The binder covers a patch of a bacterial cupin domain-containing protein made of strands and their neighbouring loops, where aromatic and aliphatic side chains lie among polar and charged ones. All structures and binding outcomes here are predictions from modeled complexes, not measurements.

Target sequence: MSTEFSKGKVAIVGQSEDLNWFNTLPGEQMAIRVHSRDVGGAFTIIEVRVPPFIGPPLHYHEEREEIFEVLEGRFRFHCAGEEFEVTPGRSVVVPRNSVHGWVNLGPEAARLLFTFVSLINHSKQMKR

Starting minibinder: MEEKLERLGEIYRSLLKNPQYPVDPEEVASLFRKLMTSDDDEIMLKAIDDTIVINNALKKQNQ

The starting binder meets the target with helix 2, helix 3 and the loop between them. Each design edits the template, meaning the best binder so far, and is compared with it.

## Design 1

What does A29→T/R33→F do in helix 2?

Result: Predicted binding stays about the same, and the template is kept. Binder A29 and R33 originally rest against target T24 and L25. The new side chains are branched and aromatic, respectively, but the modeled pose is too uncertain to show their contacts.

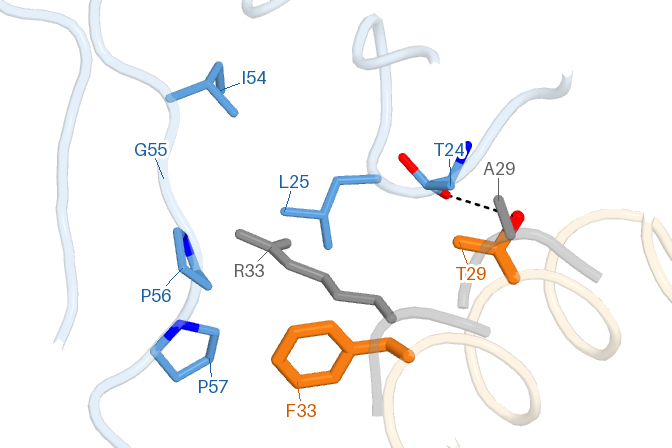
A29→T/R33→F near target T24 and L25, with old side chains gray, new ones orange and target residues blue. Only one of the repeated predictions is pictured each time, with dashes for its possible hydrogen bonds; the discussion ignores those that don't recur across predictions.

## Design 2

How does F32→G/T37→S/D41→Y fare?

Result: It is predicted to diminish binding, with no reliable pose. Glycine removes the ring lying against target F22, T24 and M30, serine trims the side chain touching target H59, and tyrosine cannot keep a salt bridge to target R64. Any of these could contribute.

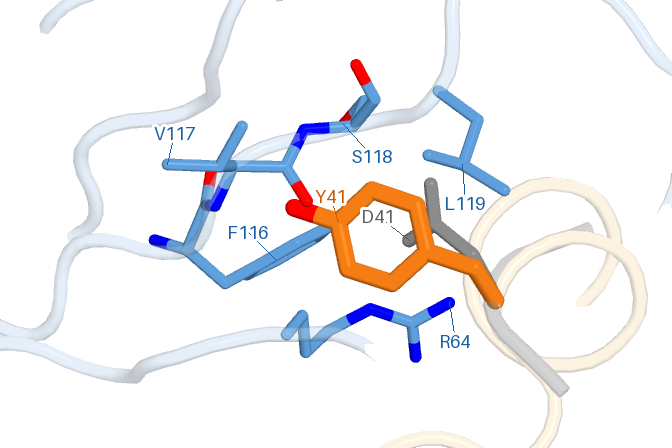
D41→Y overlaid on the template's pose, near target R64, F116 and S118.

## Design 3

What about A29→L/F32→S/N55→Y?

Result: Predicted binding diminishes, and the pose is uncertain. Binder F32 again loses its ring, while a bulky tyrosine replaces the helix 3 asparagine that hydrogen-bonds to the backbone of target N23. Lost hydrophobic packing is a plausible cause, though not an isolated one.

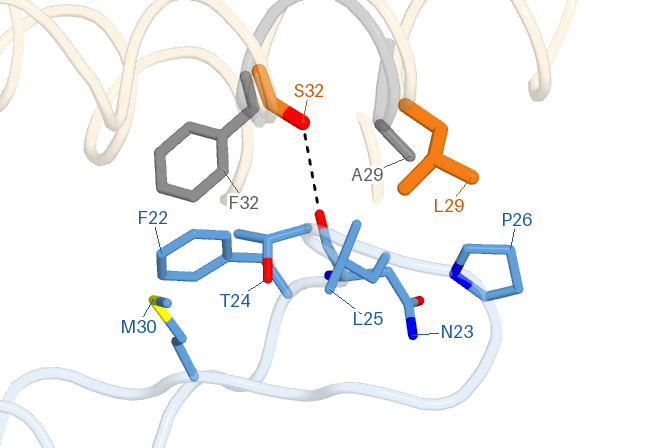
A29→L/F32→S beside target F22, T24 and M30.

## Design 4

Does Y21→A/A29→S/N56→K change anything?

Result: Little change in binding is predicted, so the template stands. Binder S29 hydrogen-bonds to the backbone of target T24, where alanine only packed. Binder loop position 21 has no lasting contact either way, and K56 gives up a faint touch on target N20.

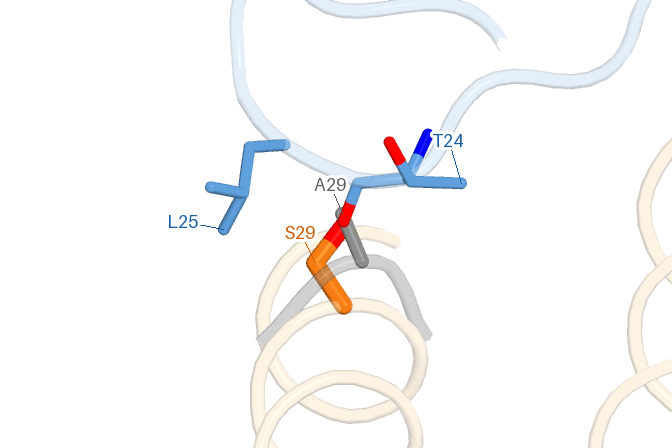
A29→S beside target T24 and L25.

## Design 5

What follows from D41→T/I52→E in helix 3?

Result: The pair is predicted to boost binding and becomes the template. Binder D41 had a salt bridge to target R64 and a hydrogen bond to the L119 backbone; threonine instead packs against target F116 and S118, which may suit its methyl group. Binder E52 keeps isoleucine's contact with target F22 but loses I32. Helix 2 also gains packing on target N23, T24 and M30. Neither edit can be credited alone.

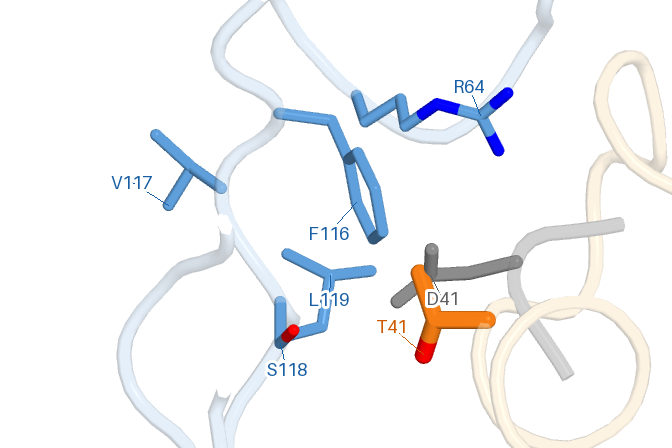
D41→T among target R64, F116 and S118.

## Design 6

How does E42→W/N55→D do in helix 3?

Result: Binding is predicted to diminish sharply, and no dependable pose emerges. In the template, binder E42 has no steady partner and N55 only grazes target F22, so the old contacts do not explain the drop.

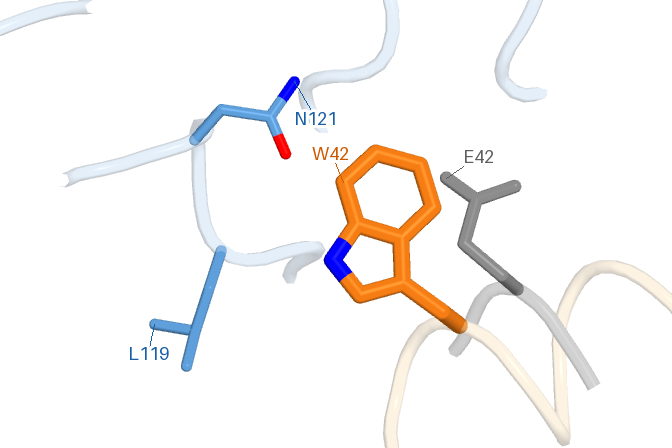
E42→W overlaid on the template's pose, near target L119 and N121.

## Design 7

What happens with D40→K/I48→T?

Result: This design is predicted to diminish binding greatly, with an uncertain pose. Binder loop residue D40 has no regular contact, whereas I48 in helix 3 sits against target F22 and I32. A smaller, more polar threonine probably suits that hydrophobic surface poorly, though the charge reversal may also matter.

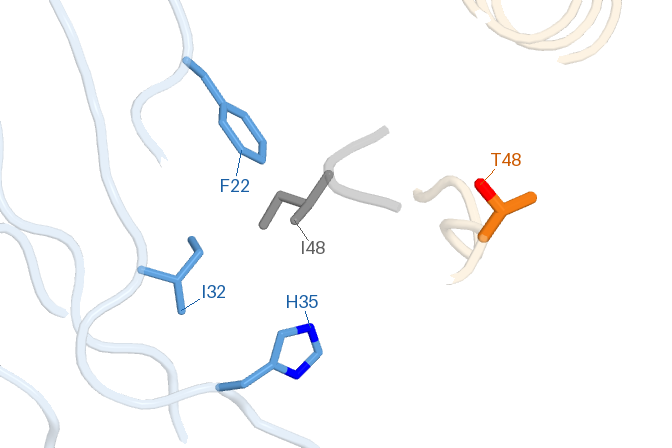
I48→T overlaid on the template's pose, near target F22, I32 and H35.

## Design 8

What is the effect of M44→K/E52→I in helix 3?

Result: Together they are predicted to diminish binding, and the pose is unreliable. Binder M44 packs against target R64 and F116, so lysine may bring an unwelcome positive charge near the arginine. Restoring isoleucine at 52 does not rescue the design.

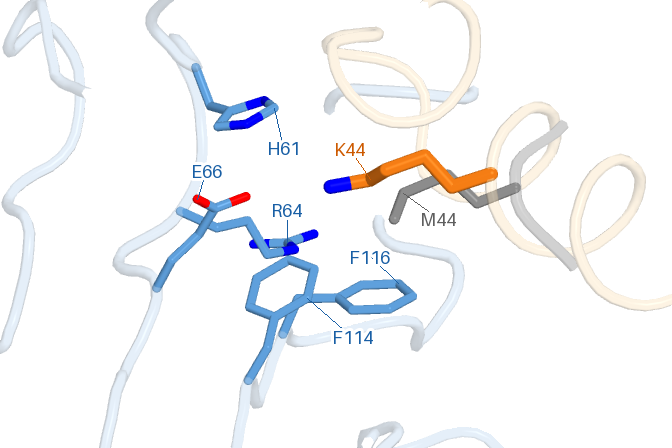
M44→K near target R64, F114 and F116.

## Design 9

And E42→W/D50→F/N55→D?

Result: A large boost in binding is predicted, making this the template. The pose shifts. Binder D55 packs against target F22 and N23 and hydrogen-bonds to both the backbone and side chain of N23, while W42 just brushes target M126. Binder F32 trades target F22 for M30.

Only D50→F separates this from design 6, so it makes the difference in this combination. Yet position 50 has no steady target contact before or after, suggesting an indirect effect, perhaps on how helix 3 sits.

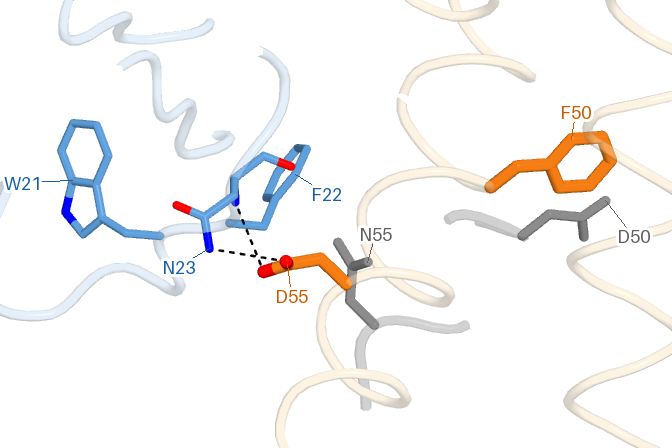
D50→F/N55→D, shown with target W21, F22 and N23.

## Design 10

Where does L45→R/N56→Y/K59→T lead in helix 3?

Result: Predicted binding diminishes steeply. Binder R45 still touches target F116 and hydrogen-bonds to S36, but loses leucine's packing on T44. Binder T59 drops lysine's hydrogen bond to the target W21 backbone, Y56 finds no partner, and T41 loses the hydrogen bond it makes to target R64 in the template. One new polar contact seems poor compensation.

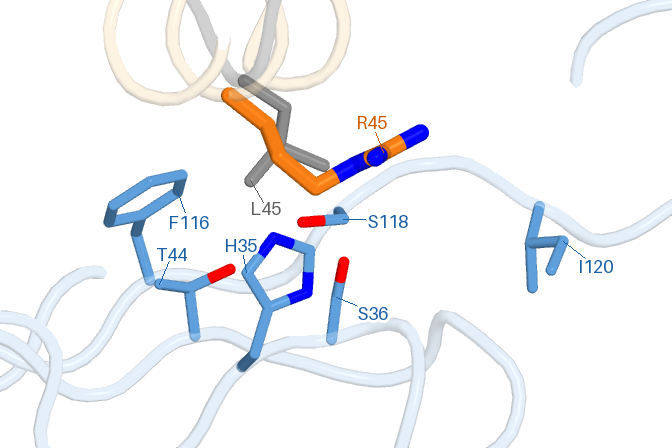
L45→R among target S36, T44 and F116.

## Design 11

How about D39→E/T41→N?

Result: These edits are predicted to diminish binding heavily. In the binder's loop, the longer E39 stays near the like charge of target E62 but loses aspartate's hydrogen bonds to E62 and R64 and its packing on H61. Binder N41 keeps threonine's contacts and adds a bond to the target V117 backbone, while binder D49 loses target H35. The losses apparently outweigh the gains.

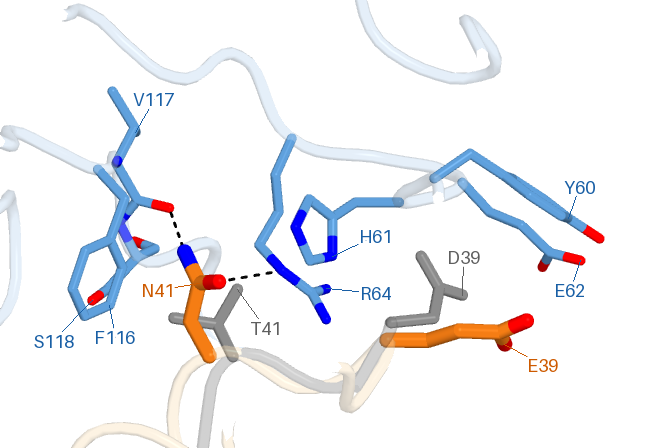
D39→E/T41→N near target H61, E62, R64 and F116.

## Design 12

What comes of A29→I/T41→L/N56→L?

Result: The prediction is greatly diminished binding, without a trustworthy pose. All the edits add hydrophobic character, at binder sites by target L25, R64 and N20, respectively. Leucine cannot reproduce the side-chain hydrogen bond threonine can offer R64, which may be part of the cost.

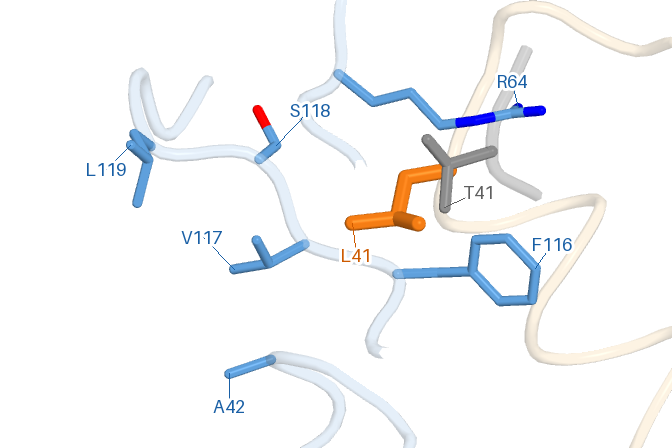
T41→L beside target R64, F116 and S118.

## Design 13

What does V28→K/D39→S bring?

Result: It is predicted to boost binding and takes over as template. In helix 2, binder K28 reaches the backbone of target N23 with a hydrogen bond, where valine had no steady contact. Binder S39 gives up aspartate's bonds to target E62 and R64, bonds to the Y60 backbone and still packs on H61. Removing the negative charge beside E62 plausibly helps, though the edits are not tested apart. Binder D49 also gains a salt bridge to target R37.

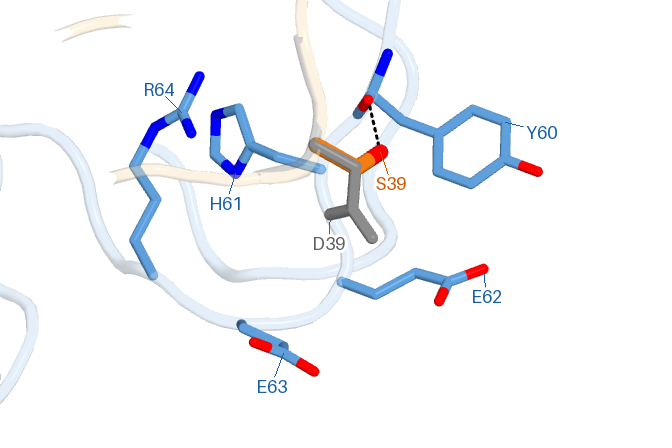
D39→S beside target Y60, H61 and E62.

## Design 14

How does T41→I/N56→Y compare?

Result: Binding is predicted to diminish markedly, though the pose is uncertain. Isoleucine keeps threonine's branching but lacks its hydroxyl for target R64. Tyrosine replaces a binder asparagine that now hydrogen-bonds to target N20. Both sites may prefer their smaller polar residues.

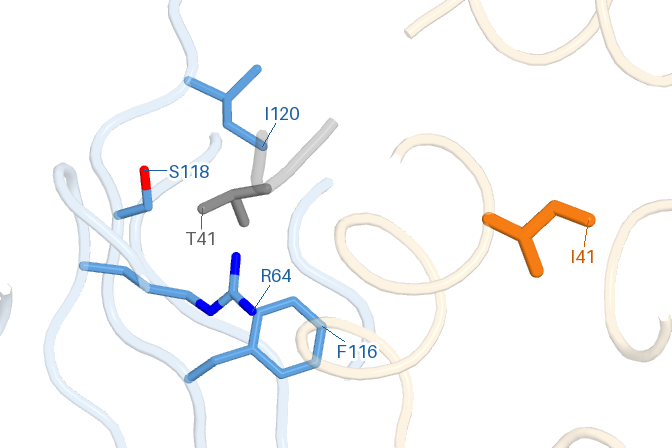
T41→I overlaid on the template's pose, near target R64, F116 and S118.

## Design 15

What happens with F32→L/D55→S?

Result: Predicted binding diminishes substantially. The pose shifts, and binder L32 touches target F22 in place of phenylalanine's T24, L25 and M30. Binder S55 only skims the target, losing aspartate's hydrogen bonds to N23, and K28 loses its bond there too. The smaller side chains seem unable to hold this edge, despite a new salt bridge from binder E52 to target R37.

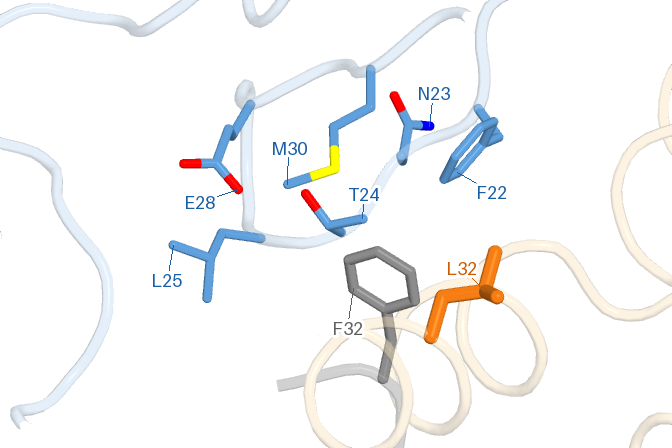
F32→L among target F22, T24, L25 and M30.

## Design 16

What about E52→Q/D55→M?

Result: This pair is predicted to diminish binding severely and yields no reliable pose. Both edits remove negative charges from helix 3. Glutamine might keep glutamate's hydrogen bond to target N20, but methionine is a poor substitute for aspartate's polar grip on target N23, making it the likelier cause.

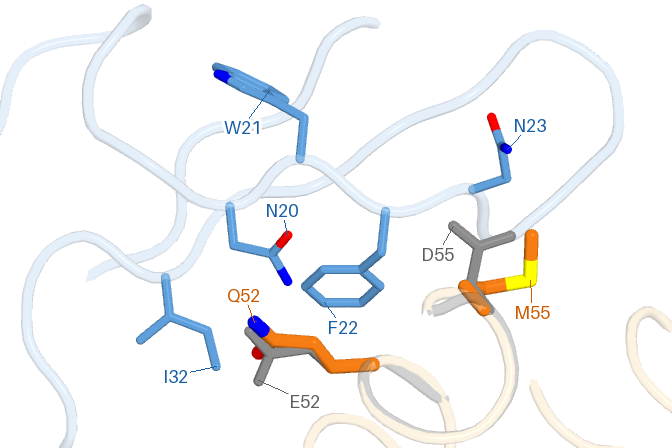
E52→Q/D55→M overlaid on the template's pose, near target N20, F22 and N23.

## Design 17

How does L45→A/E52→V fare?

Result: A steep fall in binding is predicted. Binder A45 keeps target F116 but loses leucine's contact with H35, and V52 keeps target F22 but loses glutamate's hydrogen bond to N20. The binder's loop gains backbone bonds to target H61 and E62 while losing one to R64, apparently too little to offset the shortened side chains.

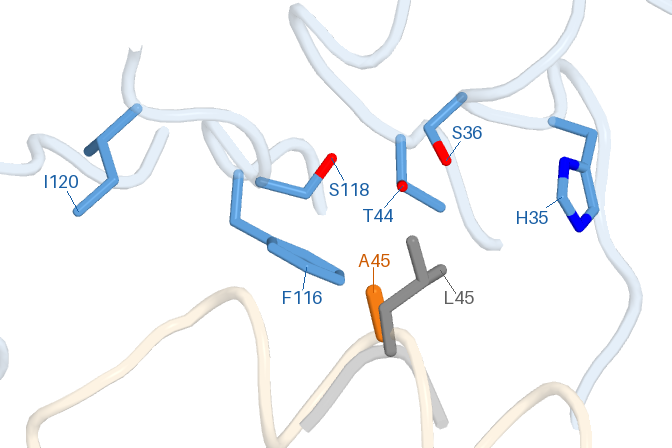
L45→A near target H35, T44 and F116.

## Design 18

What does T51→I/N56→T do in helix 3?

Result: It is predicted to diminish binding considerably. Binder I51 retains target F22 but loses threonine's packing on T24, and T56 loses asparagine's hydrogen bond to target N20. The bond from binder K28 to target N23 also disappears, so the edits may unsettle this whole polar edge.

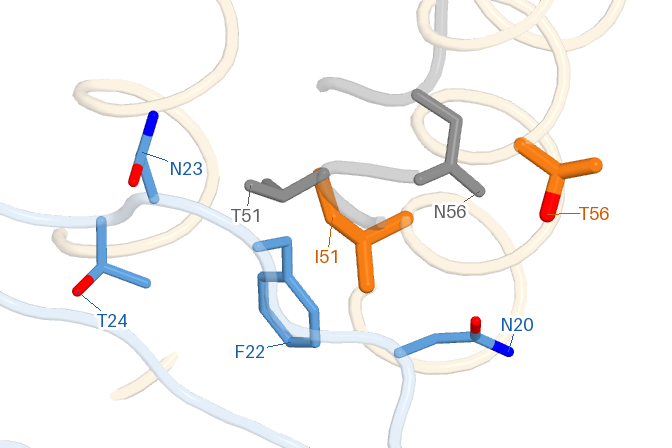
T51→I/N56→T beside target N20, F22 and T24.

## Design 19

What follows from I48→M/E52→R?

Result: Predicted binding diminishes greatly. Binder M48 keeps target I46 and F116 and reaches M30, but loses isoleucine's packing on F22 and I32. Binder R52 still touches F22, yet neither it nor N56 now bonds to target N20. A poorer hydrophobic fit and the charge reversal could both contribute.

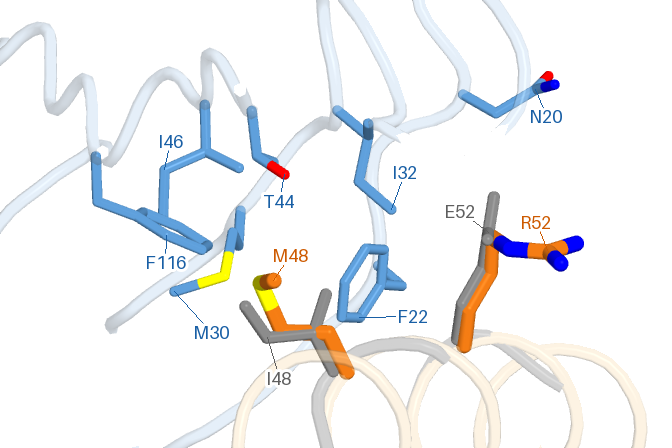
I48→M/E52→R among target N20, F22, I32 and F116.

## The final binder

Design 13 is the best overall, with a confidently modeled interface and far better predicted binding than the start. It carries V28→K/D39→S/D41→T/E42→W/D50→F/I52→E/N55→D.

Final sequence: MEEKLERLGEIYRSLLKNPQYPVDPEEKASLFRKLMTSSDTWIMLKAIDFTEVIDNALKKQNQ

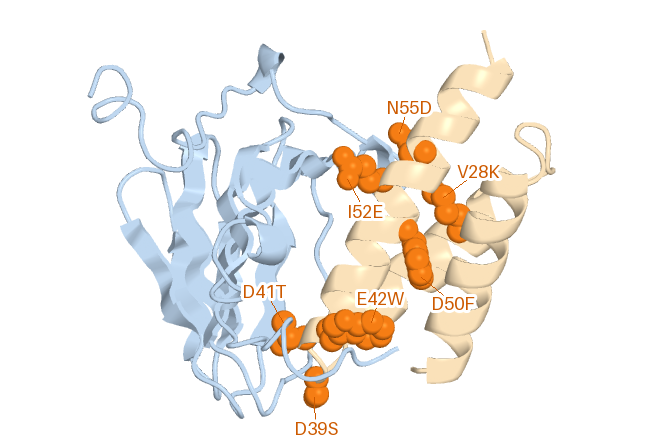
The final complex, target pale blue and binder pale orange, with side chains that differ from the start as orange spheres.

## What the target wants

Because the edits come in groups, preferences at single positions are inferences. The predictions favor a hydrophobic center: binder I48 against target F22, I32, I46 and F116, M44 and L45 flanking F116, and aromatic F32 over T24, L25 and M30.

Around it, they favor well-fitted polar side chains. Binder D55 and K28 bond to target N23, E52 and N56 to N20, K59 to the W21 backbone, and D49 to H35 and R37. Binder T51 packs against target F22 and T24. On the other side, they favor a small neutral serine at binder 39 near target E62, and threonine at 41, which combines a bond to target R64 with packing on F116. Binder W42, touching target R128, and D55 are favored in company with F50, which has no steady contact itself.

The predictions argue against shrinking or charging the hydrophobic center, lengthening the acid at 39, and putting large hydrophobic side chains at 41, 55 or 56.